Biochemist: The target is dynein light chain from Schistosoma: MSSLKAIIKSVDMPDVMQQDAVDICAMAIKKYSMEKDIAAFMKKEFDRKYSPSWHCIVGSHFGTYISHEAKHFIYFFLDNHAVVLFRTGTVN

The starting nanobody, numbered sequentially along its chain, is: QVQLVESGGGLVQAGGSLRLSCAASGSILSIKAVGWYRQAPGKQRELVAAITRAGRINYADSVKGRFTISRGNAKNTVYLQMNSLSVEDTAVYYCAATMAYIPPGSYPTENFDYWGQGTQVTVSS

A model of the two together, with the target as the first chain:
Amino acid sequence: MSSLKAIIKSVDMPDVMQQDAVDICAMAIKKYSMEKDIAAFMKKEFDRKYSPSWHCIVGSHFGTYISHEAKHFIYFFLDNHAVVLFRTGTVN
Amino acid sequence: QVQLVESGGGLVQAGGSLRLSCAASGSILSIKAVGWYRQAPGKQRELVAAITRAGRINYADSVKGRFTISRGNAKNTVYLQMNSLSVEDTAVYYCAATMAYIPPGSYPTENFDYWGQGTQVTVSS
């Protein structure tokens, strides 16, 4: 998609990680049509690259109320998708 | 408010090399990507190479293996090393910058808000 750019709505995340979120999201959109599959791809790639536990919500209209690890939260729009990506601490 | 100034253009024989520089000033910490574009007479402006603040690099197919984009240590300068030049590389070369996060792709010109004046590169046979 040659004309895509991300619109950052809310963020607590380093610049390099923000660029990764946008790049990986674009890759997921190219591969998958279902928002659940886009979210799964995002979560799995971030778990692999930045260690668990990441969570991702992809949709058009939603509210969220979550807690996240500092410097591990982004909410952005890309290609008509609203995307929330964040990390929580270690699960037992 | 970003200003971009290109330098390093000129006349070079086919097979030769040139190094272009793009110096940025102003709100440079907000720049997310810098691109080099070129426009030959009668042609549309096309992407040559781009580099994101995070270091991801994209090249046009026509220049892969011959051109190298890099960023200087001071982060306010982006270079384009052009090797194995041919007459088809003759164009005005423009530096451009964006404050948006752009994923990989062709980097359309409408996503870049700041442009330099251009520097002429002429390759003779």
């Amino acid at each position: 998609m040659s004309s895509l750019k991300a619109i950052i709505k809310s963020v607590d995340m380093p610049d390099v990680m923000q660029q990764d979120a946008v790049d990986i999201c674009a890759m997921a959109i190219k591969k998958y049509s279902m928002e659940k599959d886009i979210a799964a791809f995002m979560k799995k790639e971030f778990d692999r690259k930045y260690s668990p536990s990441w969570h991702c919500i992809v949709g058009s209209h939603f509210g969220t109320y979550i807690s996240h690890e500092a410097k591990h939260f982004i909410y952005f729009f890309l290609d008509n998708h609203a995307v929330v990506l964040f990390r929580t601490g270690t699960v037992n | 408010q970003v200003q971009l100034v290109e330098s390093g253009g000129g006349l070079v024989q086919a097979g030769g090399s040139l190094r272009l520089s793009c110096a940025a000033s102003g709100s440079i910490l907000s720049i997310k990507a810098v691109g080099w574009y070129r426009q030959a007479p009668g042609k549309q402006r096309e992407l040559v190479a781009a580099i994101t603040r995070a270091g991801r690099i994209n090249y046009a197919d026509s220049v892969k293996g011959r051109f190298t984009i890099s960023r200087g240590n001071a982060k306010n300068t982006v270079y384009l090393q052009m090797n194995s030049l041919s007459v088809e590389d003759t164009a005005v070369y423009y530096c451009a910058a964006t404050m948006a996060y752009i994923p990989p792709g062709s980097y359309p010109t409408e996503n870049f808000d700041y442009w330099g004046q251009g520097t002429q590169v002429t390759v003779s046979s």

Structural biologist: All structures and binding outcomes here are predicted from modeled complexes, not measured.

Biochemist: How does the first trial, Ala54Ser + Pro103Val + Asn111Ser, fare?

Structural biologist: It ranks far worse than the start, which remains the parent sequence. Originally, Ala54 in the binder's CDR2 loop touches target Val16 and Gln19. In CDR3, Pro103 rests against target Leu4, Val22 and Ala26, and Asn111 hydrogen-bonds to the target backbone at Ser3 and Leu4. The variant cannot be placed reliably, and no single mutation can be blamed.

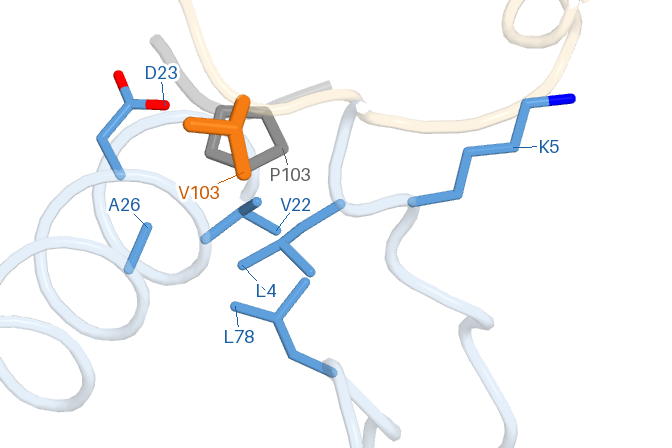
Pro103Val is shown with the old side chain gray, the new one orange, and target residues including Leu4, Val22 and Ala26 blue. The close-ups each come from a single predicted structure, whose polar contacts are dashed; only those that persist from model to model count as bonds in the text.

Biochemist: What about Pro104Ser?

Structural biologist: That ranks better and becomes the parent sequence. Proline only leans on Asp23 in the target's helix, whereas serine hydrogen-bonds to it through both backbone and side chain. Proline lacks a backbone NH, so supplying that donor beside a carboxylate probably helps. Elsewhere, binder Arg56 gains a salt bridge to target Asp20, while binder Tyr101 loses its hydrogen bond to target Gln18.

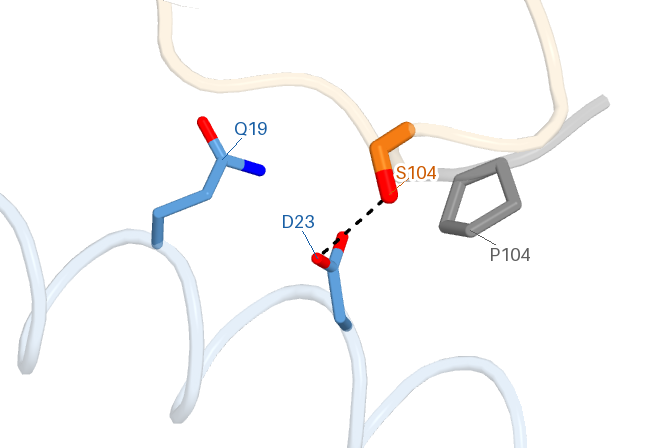
Pro104Ser is shown beside target Gln19 and Asp23.

Biochemist: And Ala54Ser + Ser104Gly + Pro108Ser?

Structural biologist: The combination ranks worse. Glycine keeps the backbone bond to target Asp23 but gives up the side-chain bond, and may loosen the loop. Binder Ser54 still touches target Val16, but it and binder Thr52 lose target Gln19. Position 108 has no stable contact either way, and the individual effects cannot be separated.

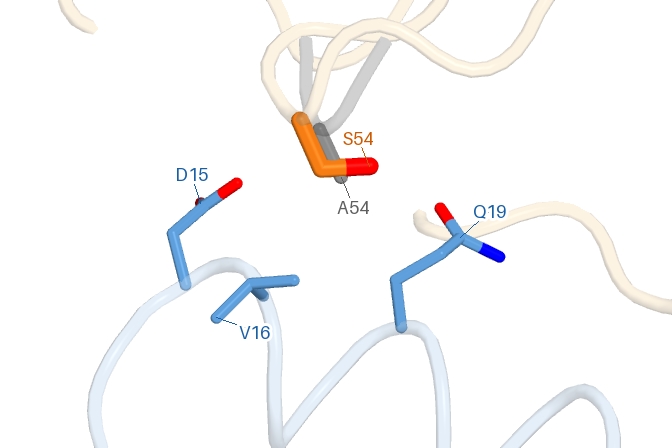
Ala54Ser appears with target Asp15, Val16 and Gln19.

Biochemist: What happens with Ala54Ser + Tyr101Phe + Asn111Asp?

Structural biologist: It ranks better, and all three mutations carry forward. Binder Phe101 loses tyrosine's hydrogen bond to target Asp15 but retains the backbone pairing with target Ala6 and the packing against Ile8, Asp15, Gln18, Gln19 and Val22. Binder Asn111 had a backbone-mediated bond with target Lys5; Asp111 bonds to target Ser3 and the backbone of Leu4 and Lys5. Binder Ser54 keeps only target Val16, and binder Lys32 gains a salt bridge to target Asp15. Which mutation earns the improvement is unresolved.

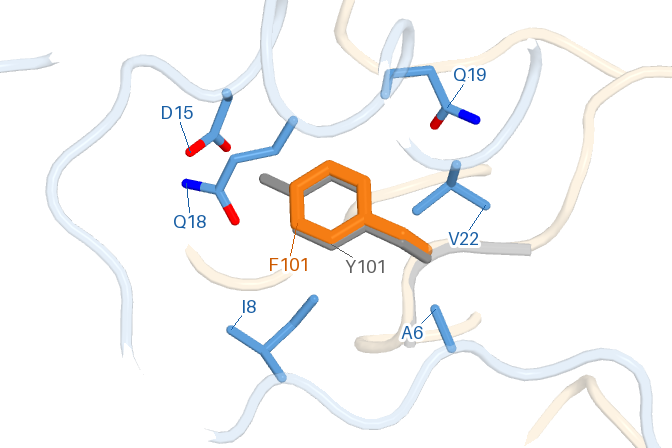
Tyr101Phe sits among target Ala6, Ile8, Asp15, Gln18, Gln19 and Val22.

Biochemist: How does Glu110Asp compare?

Structural biologist: It ranks worse. The binder's glutamate reaches Met1 at the target's N-terminus, while aspartate hardly grazes it. The charge is unchanged, so the shorter reach is the likely cost.

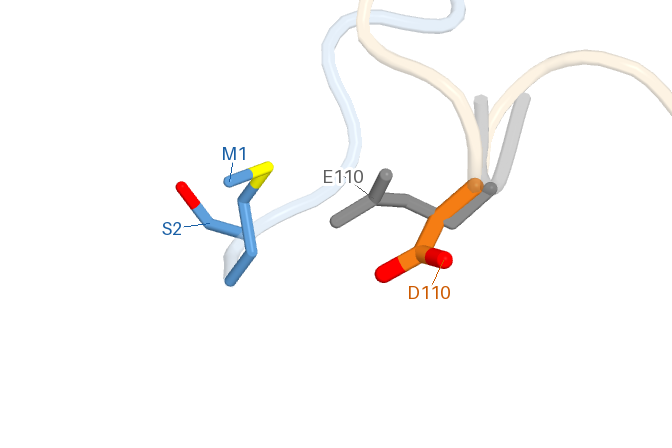
Glu110Asp is drawn with target Met1 and Ser2.

Biochemist: What does Thr52Leu do?

Structural biologist: The ranking gets worse. Threonine in CDR2 only skims target Gln19, and leucine packs against it, so the added contact does not explain the result. Possibly a bulky hydrophobic group fits poorly beside this polar residue.

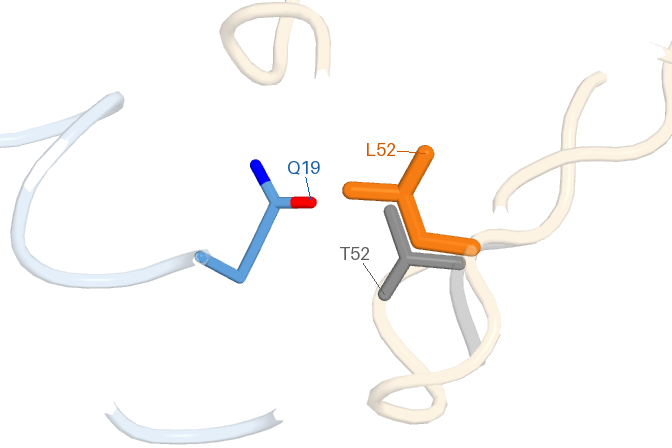
Thr52Leu is shown next to target Gln19.

Biochemist: And Ile102Gln?

Structural biologist: This ranks far worse. Binder Ile102 lies against target Leu4 and Lys5 while its backbone bonds to target Gln19. The glutamine variant has no dependable placement. A polar amide presumably replaces isoleucine poorly against leucine and the hydrocarbon stem of lysine.

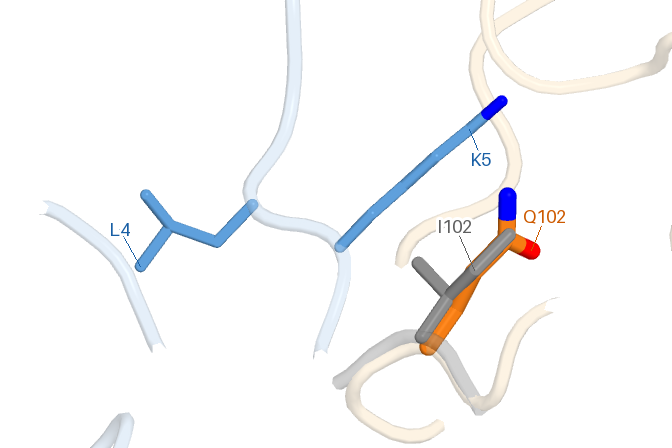
Ile102Gln appears beside target Leu4 and Lys5.

Biochemist: Where does Arg53Ser + Arg56Lys + Pro108Arg land?

Structural biologist: About level with the parent sequence, which stays. Ser53 gives up arginine's salt bridge to target Asp15, while Lys56 preserves those to target Asp20 and Asp23 and avoids the nearby positive charge of target Lys49. Position 108 trades target Leu4 for Met1, and binder Asp111 loses its bond to target Leu4. These effects may be small or may cancel.

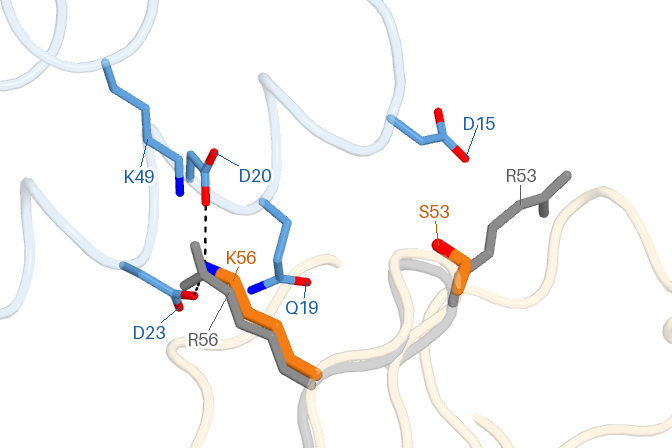
Arg56Lys and Arg53Ser are shown with target Asp15, Gln19, Asp20, Asp23 and Lys49.

Biochemist: What about Asn58Asp?

Structural biologist: The rank is essentially unchanged, and the mutation is not kept. Neither side chain at this CDR2 position holds a lasting target contact, which probably explains the indifference.

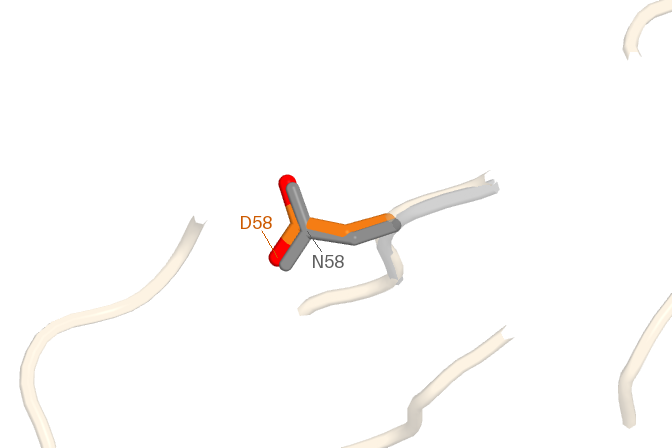
Asn58Asp is shown with no target residue close enough to draw.

Biochemist: And Ser106Gly?

Structural biologist: It ranks about the same, so serine stays. Both residues merely brush target Leu4, suggesting that the hydroxyl contributes little here.

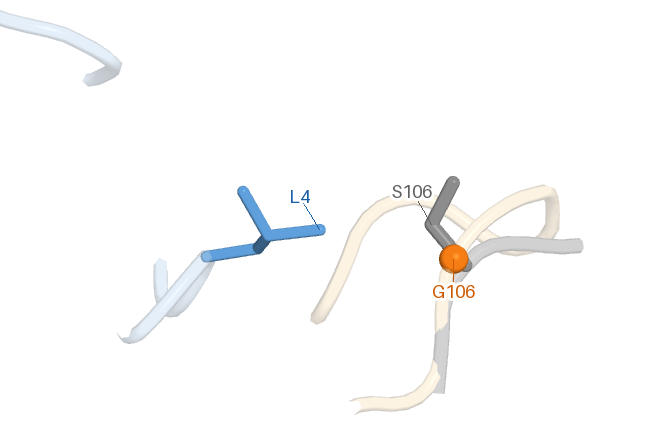
Ser106Gly is drawn near target Leu4.

Biochemist: How does Ile102Thr + Pro103Leu + Ser104Asp fare?

Structural biologist: Far worse than the parent sequence. No trustworthy complex emerges, so any explanation is inference. Threonine offers less hydrophobic surface to target Leu4 and Lys5. Leucine replaces a compact ring nestled against target Leu4, Val22, Ala26 and Leu78, and aspartate would bring negative charge toward target Asp23. Any of these could contribute.

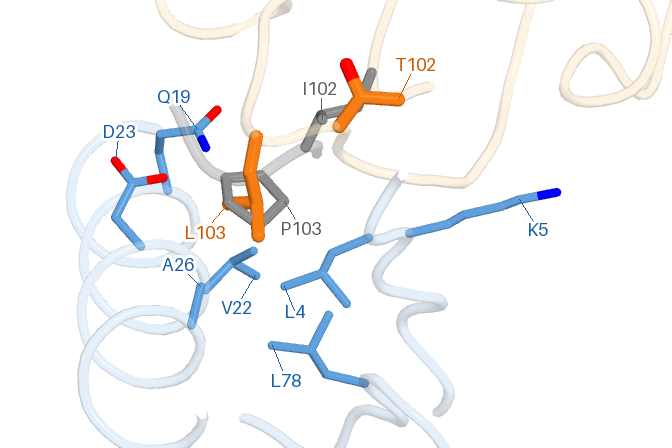
Pro103Leu and Ile102Thr appear with target residues including Leu4, Lys5, Val22, Ala26 and Leu78.

Biochemist: What comes of Ser104Arg + Ser106Tyr + Glu110Asp?

Structural biologist: This trial also ranks far worse. Arg104 retains only the backbone bond to target Asp23, Asp110 lets go of target Met1, and binder Ile102 loses target Lys5. Tyr106 adds packing against target Leu4 without rescuing the design. Glu110Asp is unfavorable alone, but the share of the bulkier residues is unknown.

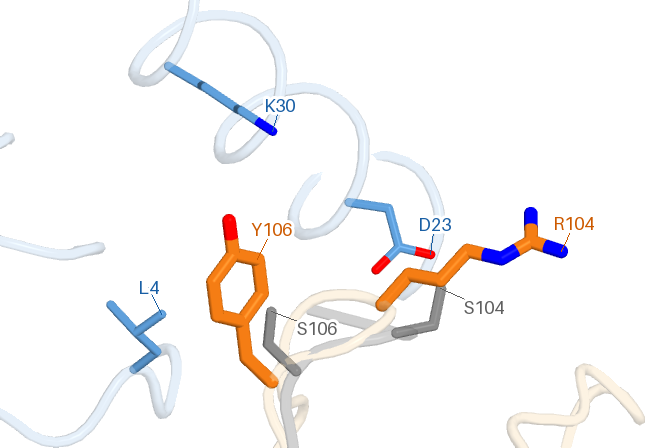
Ser104Arg and Ser106Tyr are shown with target Leu4, Asp23 and Lys30.

Biochemist: And Thr98Gln + Phe101Asn + Glu110Asn?

Structural biologist: The variant ranks far worse and has no reliable bound arrangement. In the parent sequence, Thr98 scarcely meets target Lys5 and Glu110 touches target Met1, whereas Phe101 spans the target from strand residue Ile8 to the helix. Losing that ring is the likeliest cause, though it is not tested alone.

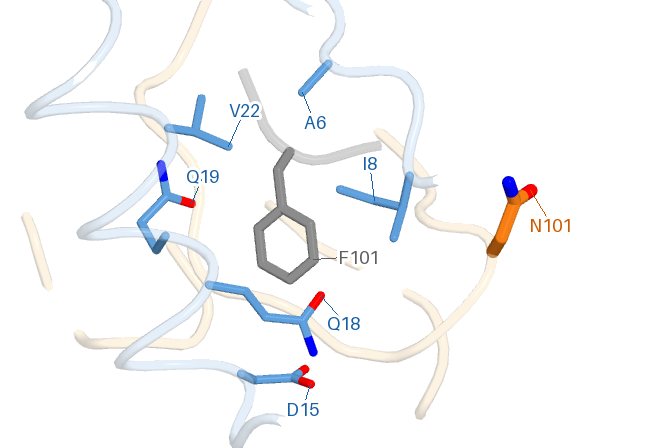
Phe101Asn, laid onto the earlier design's pose, is shown with target Ala6, Ile8, Asp15, Gln18, Gln19 and Val22.

Biochemist: What does Asp111Val do?

Structural biologist: The ranking hardly moves, and aspartate is retained. Valine exchanges the hydrogen bonds to target Ser3, Leu4 and Lys5 for packing against Leu4, which binder Pro103 stops touching. Either hydrophobic contact compensates, or those bonds bring little net benefit.

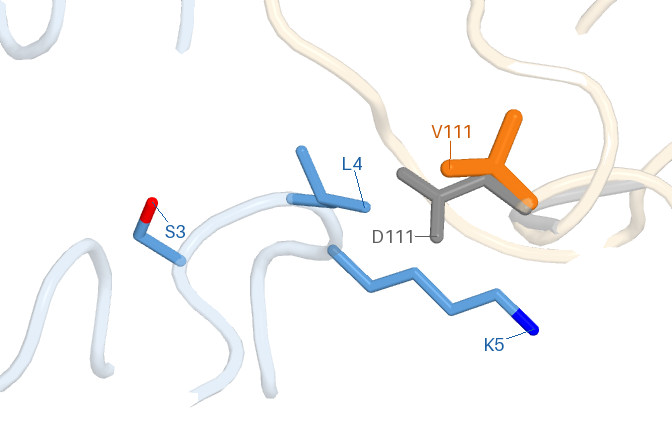
Asp111Val appears beside target Ser3, Leu4 and Lys5.

Biochemist: How about Ser104His?

Structural biologist: Histidine ranks better and joins the parent sequence. It keeps the backbone bond to target Asp23 without serine's side-chain bond, so that hydroxyl appears dispensable. Binder Lys32, Ser106 and Pro108 gain packing against target Asp15, Met1 and Ser2, respectively. Binder Arg56 escapes the like charge of target Lys49 but loses its salt bridge to Asp20, and binder Asp113 loses its bridge to target Lys5. The benefit may come from how the loops settle overall.

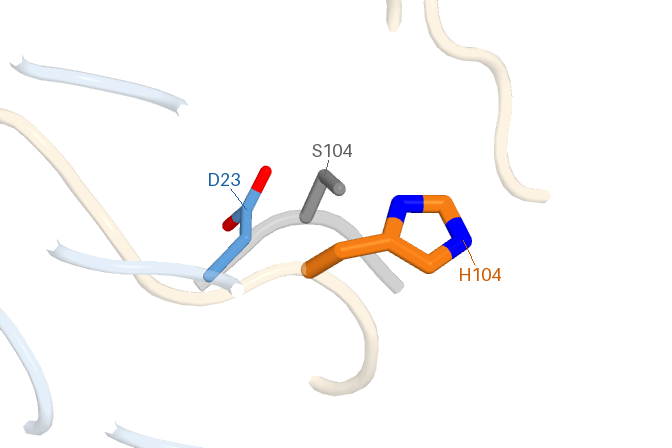
Ser104His is drawn with target Asp23.

Biochemist: And Pro108Ser on its own?

Structural biologist: It ranks far worse. Pro108 now lies against target Met1, Ser2 and Leu4, whereas serine only grazes Met1. Binder Ser106 and Glu110 also lose their packing against the target's N-terminus, as does binder Lys32 against target Asp15. Proline plausibly provides both a contact surface and the stiffness that positions its neighbors.

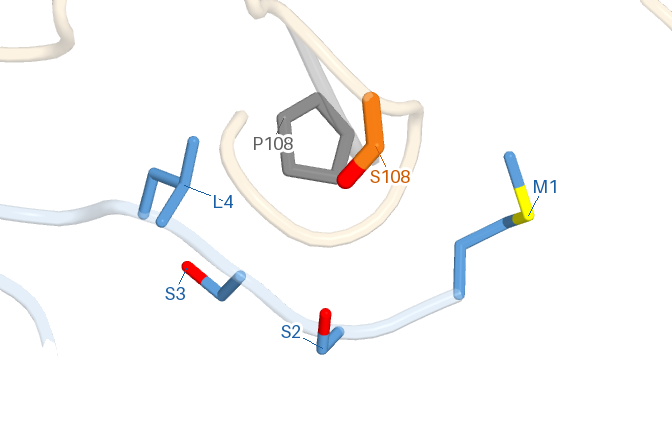
Pro108Ser is shown with target Met1, Ser2, Ser3 and Leu4.

Biochemist: What happens with Thr52Leu + His104Ser + Glu110Asp?

Structural biologist: Together they rank far worse. Leu52 presses against target Gln19, Ser104 restores its side-chain bond to target Asp23, and Asp110 leaves target Ser2 for a faint touch on Lys5. Binder Arg56 and Asp113 recover their salt bridges, but binder Lys32 loses target Asp15 and Pro103 loses target Leu78. Each new residue is the poorer choice in an earlier single comparison, so the costs may accumulate.

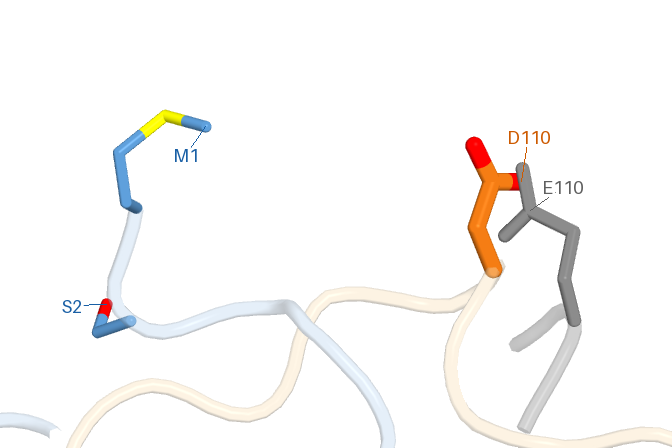
Glu110Asp appears near target Met1 and Ser2.

Biochemist: And Thr52Leu + Ile57Thr + Glu110Asp?

Structural biologist: That ranks worse. Leu52 again meets target Gln19, Asp110 slips from target Ser2, and position 57 has no persistent contact before or after. Binder Asp113 regains target Lys5, but binder Lys32 and Ser54 lose target Asp15 and Val16. The result fits the earlier penalties at 52 and 110, leaving the effect of Ile57Thr unknown.

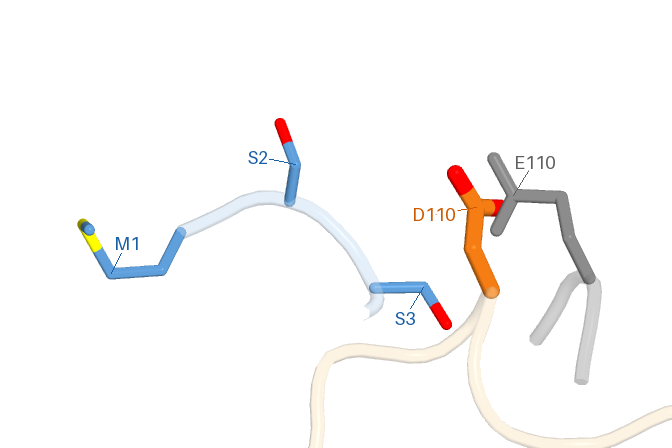
Glu110Asp is drawn with target Met1, Ser2 and Ser3.

Biochemist: Which design is best overall?

Structural biologist: The one carrying Ala54Ser + Tyr101Phe + Pro104His + Asn111Asp. It ranks far better than the start, with a confidently predicted interface. Its sequence is: QVQLVESGGGLVQAGGSLRLSCAASGSILSIKAVGWYRQAPGKQRELVAAITRSGRINYADSVKGRFTISRGNAKNTVYLQMNSLSVEDTAVYYCAATMAFIPHGSYPTEDFDYWGQGTQVTVSS

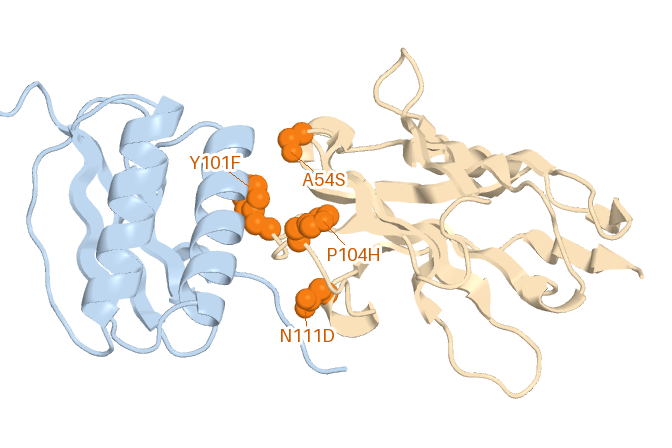
The final complex shows the target in pale blue and the binder in pale orange, with side chains that differ from the start as orange spheres.

Biochemist: What does this target want from a binder?

Structural biologist: The predictions favor a CDR3 that covers both the target's helix and its N-terminal loop. Its core is an aromatic ring at 101 between target Ile8 and the helix, a hydrophobic isoleucine at 102 beside target Lys5, and proline at 103 against target Leu4, Val22, Ala26 and Leu78, although neither 101 nor 103 is varied alone. Position 104 favors a backbone NH for target Asp23, with histidine the best residue tried.

Along the target's N-terminus, the models prefer binder Pro108 and the reach of Glu110, while 111 accepts aspartate or valine. Positive side chains at binder 32 and 56 complement target Asp15 and Asp23. The predictions argue against glutamine at 102, proline at 104, serine at 108, aspartate at 110 and leucine at 52.